The target is an antibiotic biosynthesis monooxygenase from an Acidimicrobiaceae bacterium.

Target sequence: MLIVAGTINVDPADVPLLRAAAALMMAATHQEPGNIEYVFSVSVADPGNVQIFEIWESADDLEKHFTLPHMATFQSTLKELTITGRALHRYEVASSEPM

Starting antibody Fv, numbered sequentially along each chain: VH: QVQLQQSGAELVKPGASVKISCKASGVDLKKLILNWVKQRPGKGLEWIGQILLSEGATNYNGKFKGKATLTADKSSSTAYMQLSSLSSEDSAVYFCARILGYYSKDNLDYWGQGTSVTVSS VL: DIQMTQTTSSLSASLGDRVTISCRASQDISNYLNWYQQKPDGTVKLLIYYTNKLYSGVPSRFSGSGSGTDYSLTISNLEQEDIATYFCQQLKAFPFTFGGGTKLEIK

Computed backbone of the complex, before any changes:
């Protein structure tokens, strides 16, 4: 089980374009068998700061995700945006318990 | 019991516009991506584009940009396709479909019955 | 755009025959390929997805194979209800393109 989490920073004027592309990306990614969670969120305190949170069953599922057509389309959209920062990490989950 | 019910046949004049509908039932709308496909008589199938029903986000085949406009009404579970500046090349059967593309959790594929559009002078 | 080619536009066979329909992509599609059946009434149904995965409710006499650019649909023990046009579709890259179709008829 893996978590991919972090942020991207975009020009706030680009957030509407990102939102539209992200909606299709999330809907298609949620259909991938190895995807447990895939969400983009805009920070209320900083509208150019986009939070990313993903949970994957395995590393192979994540690798396959990068080969799919919705990923290619999303990456194409990202190239049109003014991205001012990225900080993403992959975490291996040792244990997960409900609270 | 998933159904995609399309609107009826259309006979239209060159230069006009037409809007056809696709109503989804028996499925969770939050994740529903509907595809539109064109089939001319004796020709193969052409993918027009897709729409996320819940948000209205679209992805078009560049060939159909400016010809087709995809919209959605979440409250009625209905997707629409408008075809503009109609010519004889637009005479076809048009399908809406939920296309199973790869490993999918819901494992669902279903097509509407098709809508015939005839452009006659 | 990825071009999909079905060079055989029509095919005649007898009941009980084994038939194979070919589909070729203009570039590698990494097994992202579906097969559809269109009945004479225009109804379209999925048969095979991801090259060789049988869709729910489809008879096991249908099978798919291939890799890279070359793909095939095989129908064993041909039945009357199998009279239809068969299309391949690649889903590797947008736009999702289709083959030209292969019409299957009974001799």

All structures and binding changes here are a computer model's predictions, not measurements.

## Step 1: VH 33 and VL 91

VH I33Y with VL L91K is strongly disfavored by the calculation. In the starting design, VH I33 rests against the target's helical residues L24, A27 and A28, while VL L91 grazes target P69. The variant has no reliable pose. Tyrosine may crowd the helix, or lysine may bring charge to a nonpolar spot. The start remains the running best.

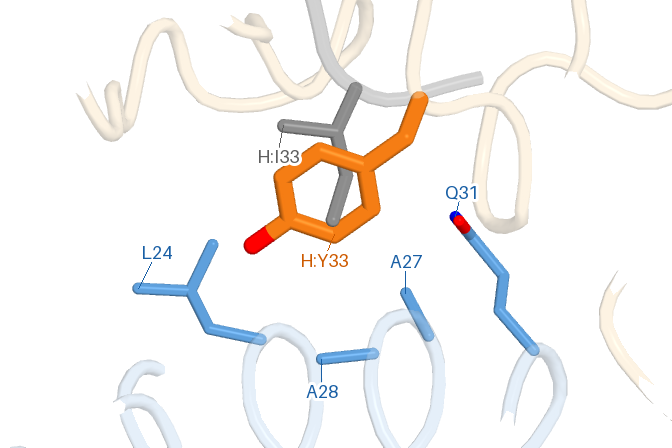
VH I33Y beside target L24, A27, A28 and Q31, with the old side chain gray, the new one orange and target residues blue. In every panel, a dashed line is a polar contact in that particular model; only those that persist from model to model count as bonds in the text.

## Step 2: VH 52 and 103

With VH L52M and VH Y103V, predicted affinity falls sharply. L52 covers target A23, L24 and A27, and Y103 meets target P33. The model cannot place the variant confidently, so the responsible substitution is unclear. Neither is kept.

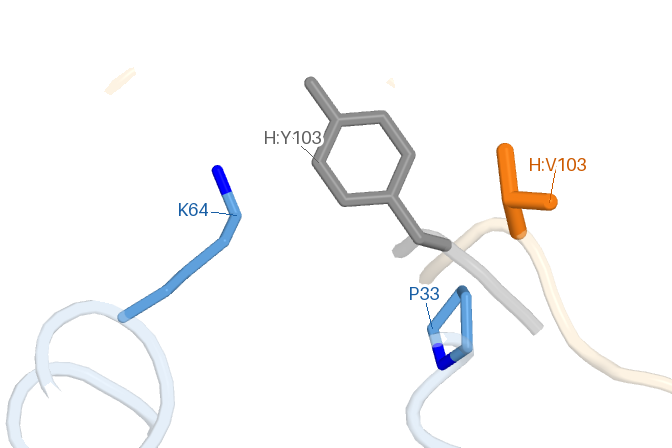
VH Y103V near target P33 and K64, with the variant overlaid on the earlier pose.

## Step 3: VH 52 and 104

VH L52Y plus VH S104W ranks far lower, and the running best stands. Large rings replace both the leucine on the target helix and a serine that hydrogen-bonds to target Q31. Crowding is plausible, but there is no dependable pose to confirm it.

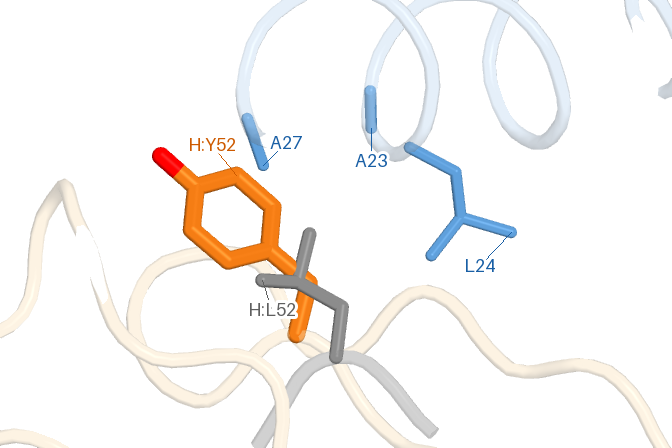
VH L52Y beside target A23, L24 and A27.

## Step 4: VH 101 and VL 94

VH G101M together with VL F94H is favored and becomes the running best. Histidine preserves phenylalanine's contact with target P69 and adds a hydrogen bond to target T73, plausibly a good use of a polar ring. M101 brushes P69, where glycine made no lasting contact.

Nearby, VH Y103 leaves target P33 and hydrogen-bonds to target H70, while VH K105 loses its contacts with target H30's side chain and N35's backbone. Neither substitution can be credited alone.

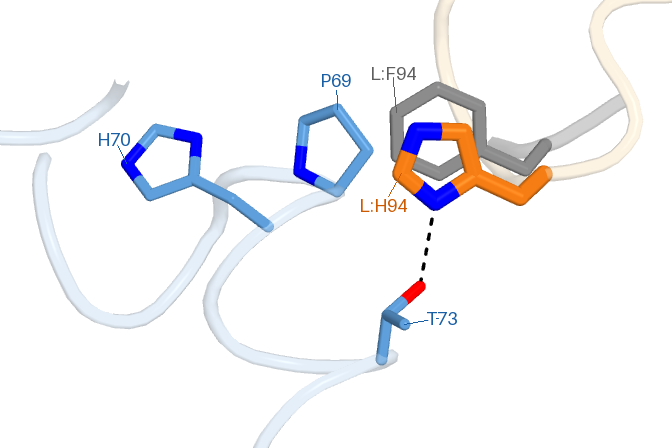
VL F94H among target P69, H70 and T73.

## Step 5: VL 30 and 94

Combining VL S30D and VL H94Y lowers predicted affinity, so both are dropped. Position 30 has no persistent target contact either way. Y94 lies against target P69 and T73 but lacks histidine's hydrogen bond, which may explain the decline.

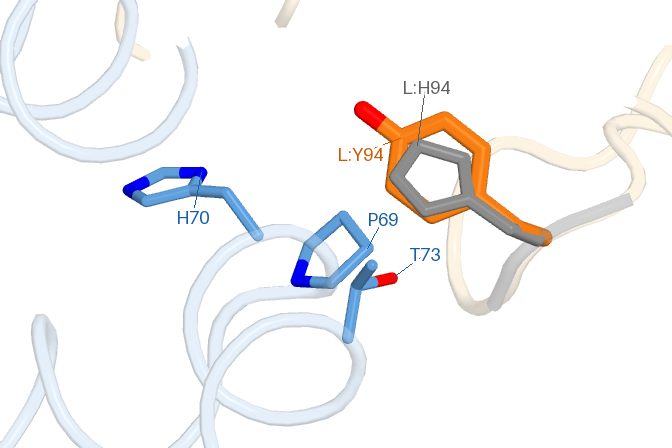
VL H94Y among target P69, H70 and T73.

## Step 6: VH 59 and VL 96

The calculation disfavors VH N59G paired with VL F96L, and neither is carried forward. Glycine gives up a light touch on target T73, and leucine loses F96's contact with target P69. VH Y103 also loses its hydrogen bond to target H70. New contacts from VH Q50 to target L24 and VL H94 to T73 apparently do not compensate.

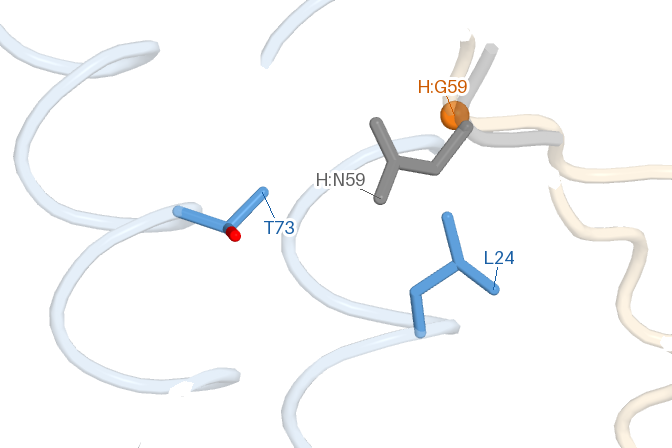
VH N59G near target L24 and T73.

## Step 7: VH 52 and VL 92

VH L52M with VL K92L ranks far lower and is set aside. K92 only skims target T67 and P69, whereas L52 sits against the helix carrying target A23 and A27. No trustworthy pose emerges. Since L52M also appears in step 2, suspicion falls on replacing the compact, branched leucine, though that change is never tested alone.

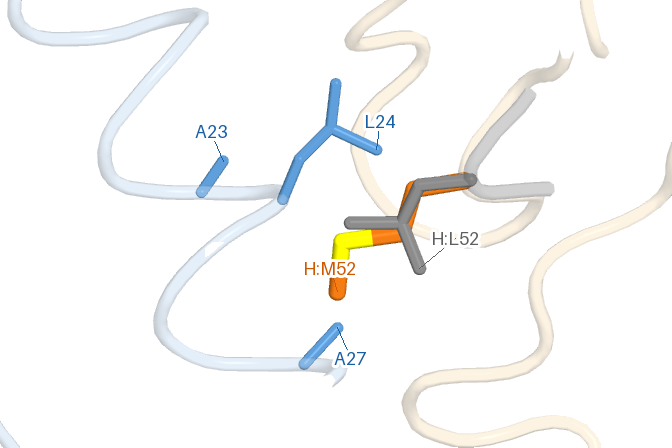
VH L52M beside target A23, L24 and A27.

## Step 8: VH 31 and 103

With VH K31R and VH Y103E, predicted affinity rises, giving a new running best. Arginine keeps lysine's contact with target H30 and extends to A27. Glutamate merely grazes target P33, surrendering tyrosine's contacts with Q31, E32, L68 and H70.

Meanwhile, VH M101 settles against target P69, and VH K105 regains H30 and the hydrogen bond to N35's backbone. Removing the ring may let the loop seat better, although arginine could also account for the gain.

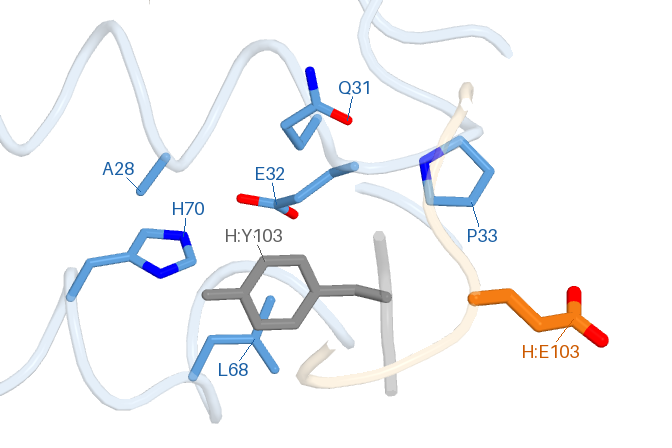
VH Y103E with target A28, Q31, E32, P33, L68 and H70.

## Step 9: VL 91 and 93

VL L91W plus VL A93S ranks higher, and the pair joins the running best. W91 lightly touches target L68 as well as P69, while S93 grazes P69 as alanine did. VL Y32 gains packing against target T67, and VH E55 loses target A23. Tryptophan may support the neighboring side chains, but these small shifts do not clearly explain the improvement.

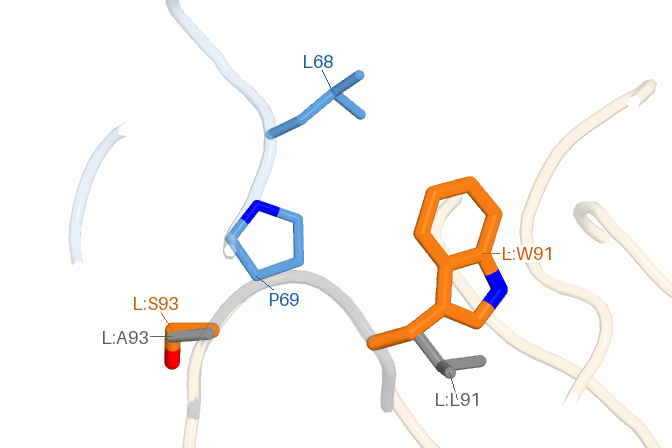
VL L91W and VL A93S near target L68 and P69.

## Step 10: VH 59 and VL 50

VH N59F and VL Y50L leave predicted affinity about level, so the running best stays. Phenylalanine makes firmer contact with target T73 than asparagine did, and VH K105 picks up target E32. Position 50 has no steady contact before or after. Extra contact does not necessarily improve a prediction.

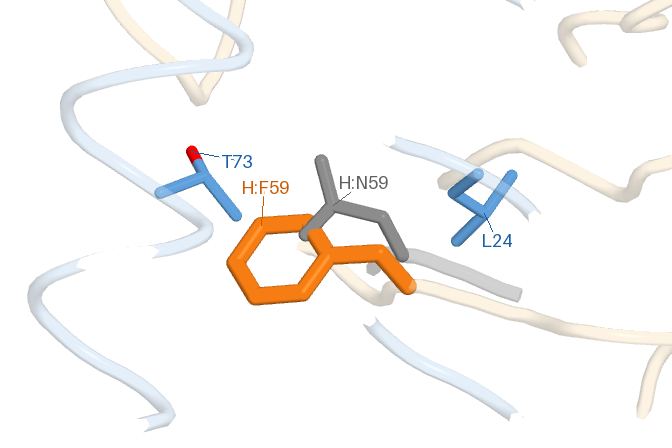
VH N59F near target L24 and T73.

## Step 11: VL 50 and 93

VL Y50G with VL S93F ranks about the same and is not adopted. F93 trades serine's slight touch on target P69 for packing against target A72. G50, like tyrosine, stays unengaged, suggesting that this position matters little to the interface.

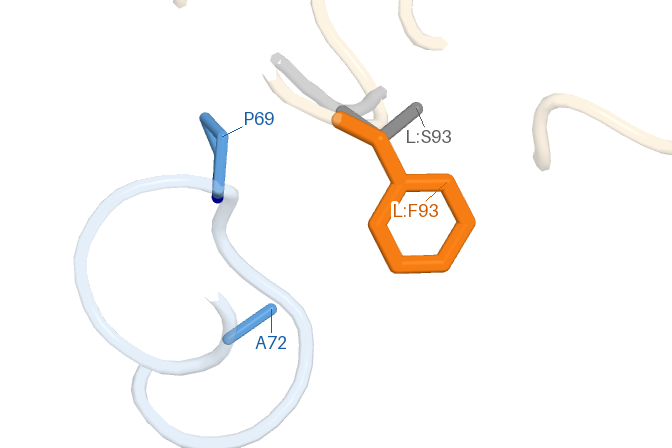
VL S93F near target P69 and A72.

## Step 12: VH 102 and VL 96

For VH Y102L with VL F96L, predicted affinity falls steeply, and both are discarded. Y102 hydrogen-bonds to the backbone of target A28 and nestles among Q31, E32, P33, L68 and H70. Leucine, shorter and without a hydroxyl, retains only E32. L96 again loses target P69. The drop is larger than with F96L in step 6, which points toward the tyrosine, although the backgrounds differ.

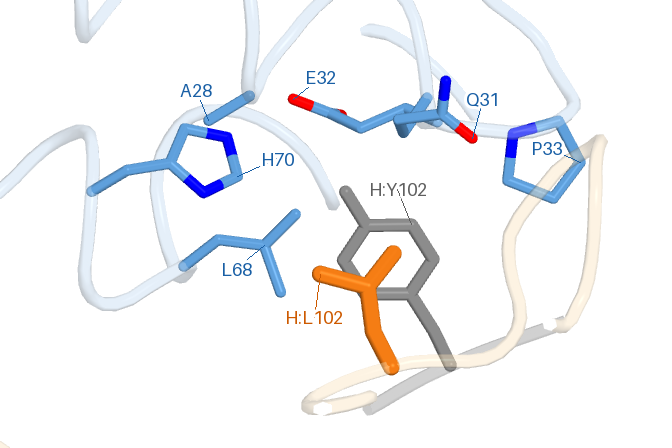
VH Y102L with target A28, Q31, E32, P33, L68 and H70.

## Step 13: VH 58 and 105

VH T58F combined with VH K105N is heavily disfavored, leaving the running best unchanged. Position 58 skims target L24 in both designs. K105 lies along target H30, Q31 and P33, hydrogen-bonding to the backbones of H30 and N35, and its own backbone pairs with Q31's. Asparagine keeps none of this, probably because it lacks lysine's reach. VH Y102 also loses its bond to target A28.

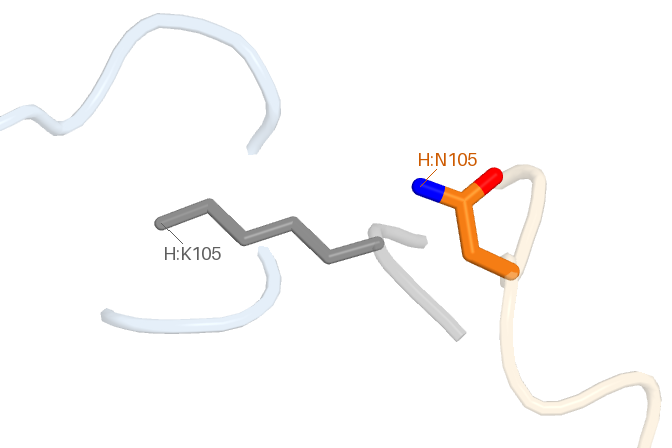
VH K105N, with the old binder overlaid on the new pose and no target residue close enough to draw.

## Step 14: VL 32 and 92

VL Y32S plus VL K92Y ranks much lower and is not kept. Y32 hydrogen-bonds to target T67 and leans on T67 and L68, which the short serine no longer reaches. Contact at position 92 stays marginal. VH Y102 again loses its bond to target A28, along with its contact with H70, suggesting that the disturbance spreads across both chains.

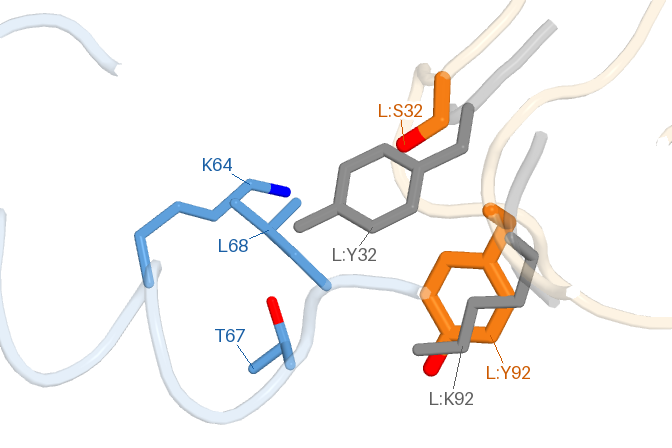
VL Y32S and VL K92Y near target K64, T67 and L68.

## Step 15: VH 102 and VL 94

VH Y102N with VL H94N brings a large fall in predicted affinity, so neither is retained. Like leucine, N102 holds only target E32, so polarity seems no replacement for tyrosine's size and reach. N94 loses the hydrogen bond to target T73 and only brushes P69. A new bond from VH R31 to target H30 does not rescue the pair.

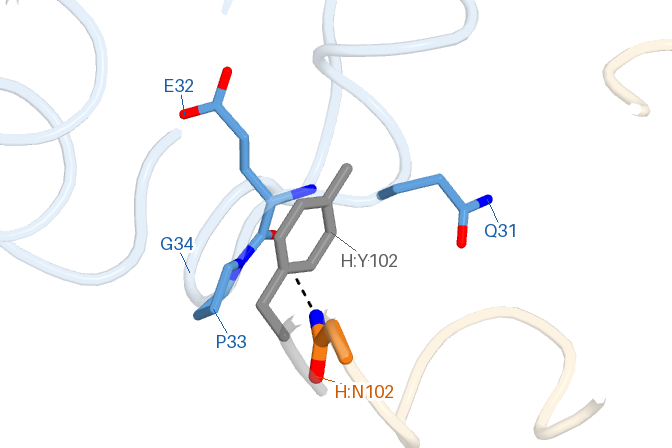
VH Y102N near target Q31, E32, P33 and G34, with the old binder overlaid on the new pose.

## What the predictions favor

The overall best comes from step 9 and carries VH K31R, G101M and Y103E with VL L91W, A93S and F94H. It ranks far higher than the start and has a confidently predicted interface.

Final sequence: VH: QVQLQQSGAELVKPGASVKISCKASGVDLKRLILNWVKQRPGKGLEWIGQILLSEGATNYNGKFKGKATLTADKSSSTAYMQLSSLSSEDSAVYFCARILMYESKDNLDYWGQGTSVTVSS VL: DIQMTQTTSSLSASLGDRVTISCRASQDISNYLNWYQQKPDGTVKLLIYYTNKLYSGVPSRFSGSGSGTDYSLTISNLEQEDIATYFCQQWKSHPFTFGGGTKLEIK

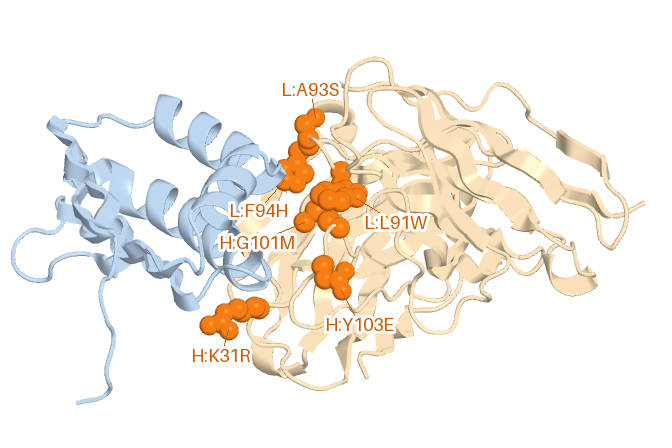
The final complex, with the target pale blue, the binder pale orange and side chains that differ from the start as orange spheres.

Because substitutions come in pairs, preferences at single positions are inferences. Against the target helix from A20 to A28, the predictions favor compact nonpolar side chains: VH I33, L52 and A57. Around target H30 to N35, they favor long side chains that hydrogen-bond: VH R98 to Q31, and VH K105 to the target backbone, with VH R31 alongside H30. VH Y102 bridges this region to target L68 and H70 and appears to need both its ring and its hydroxyl.

Along target T67 to T73, the predictions favor rings: VL Y32 bonding to T67, VL F96 against P69, and VL H94 touching P69 while bonding to T73. VL 50 and 93 appear tolerant, and VH 103 can do without its ring.

The changes to avoid are larger or more flexible side chains at VH 33 and 52, and smaller ones at VH 102 and 105 or VL 32, 94 and 96.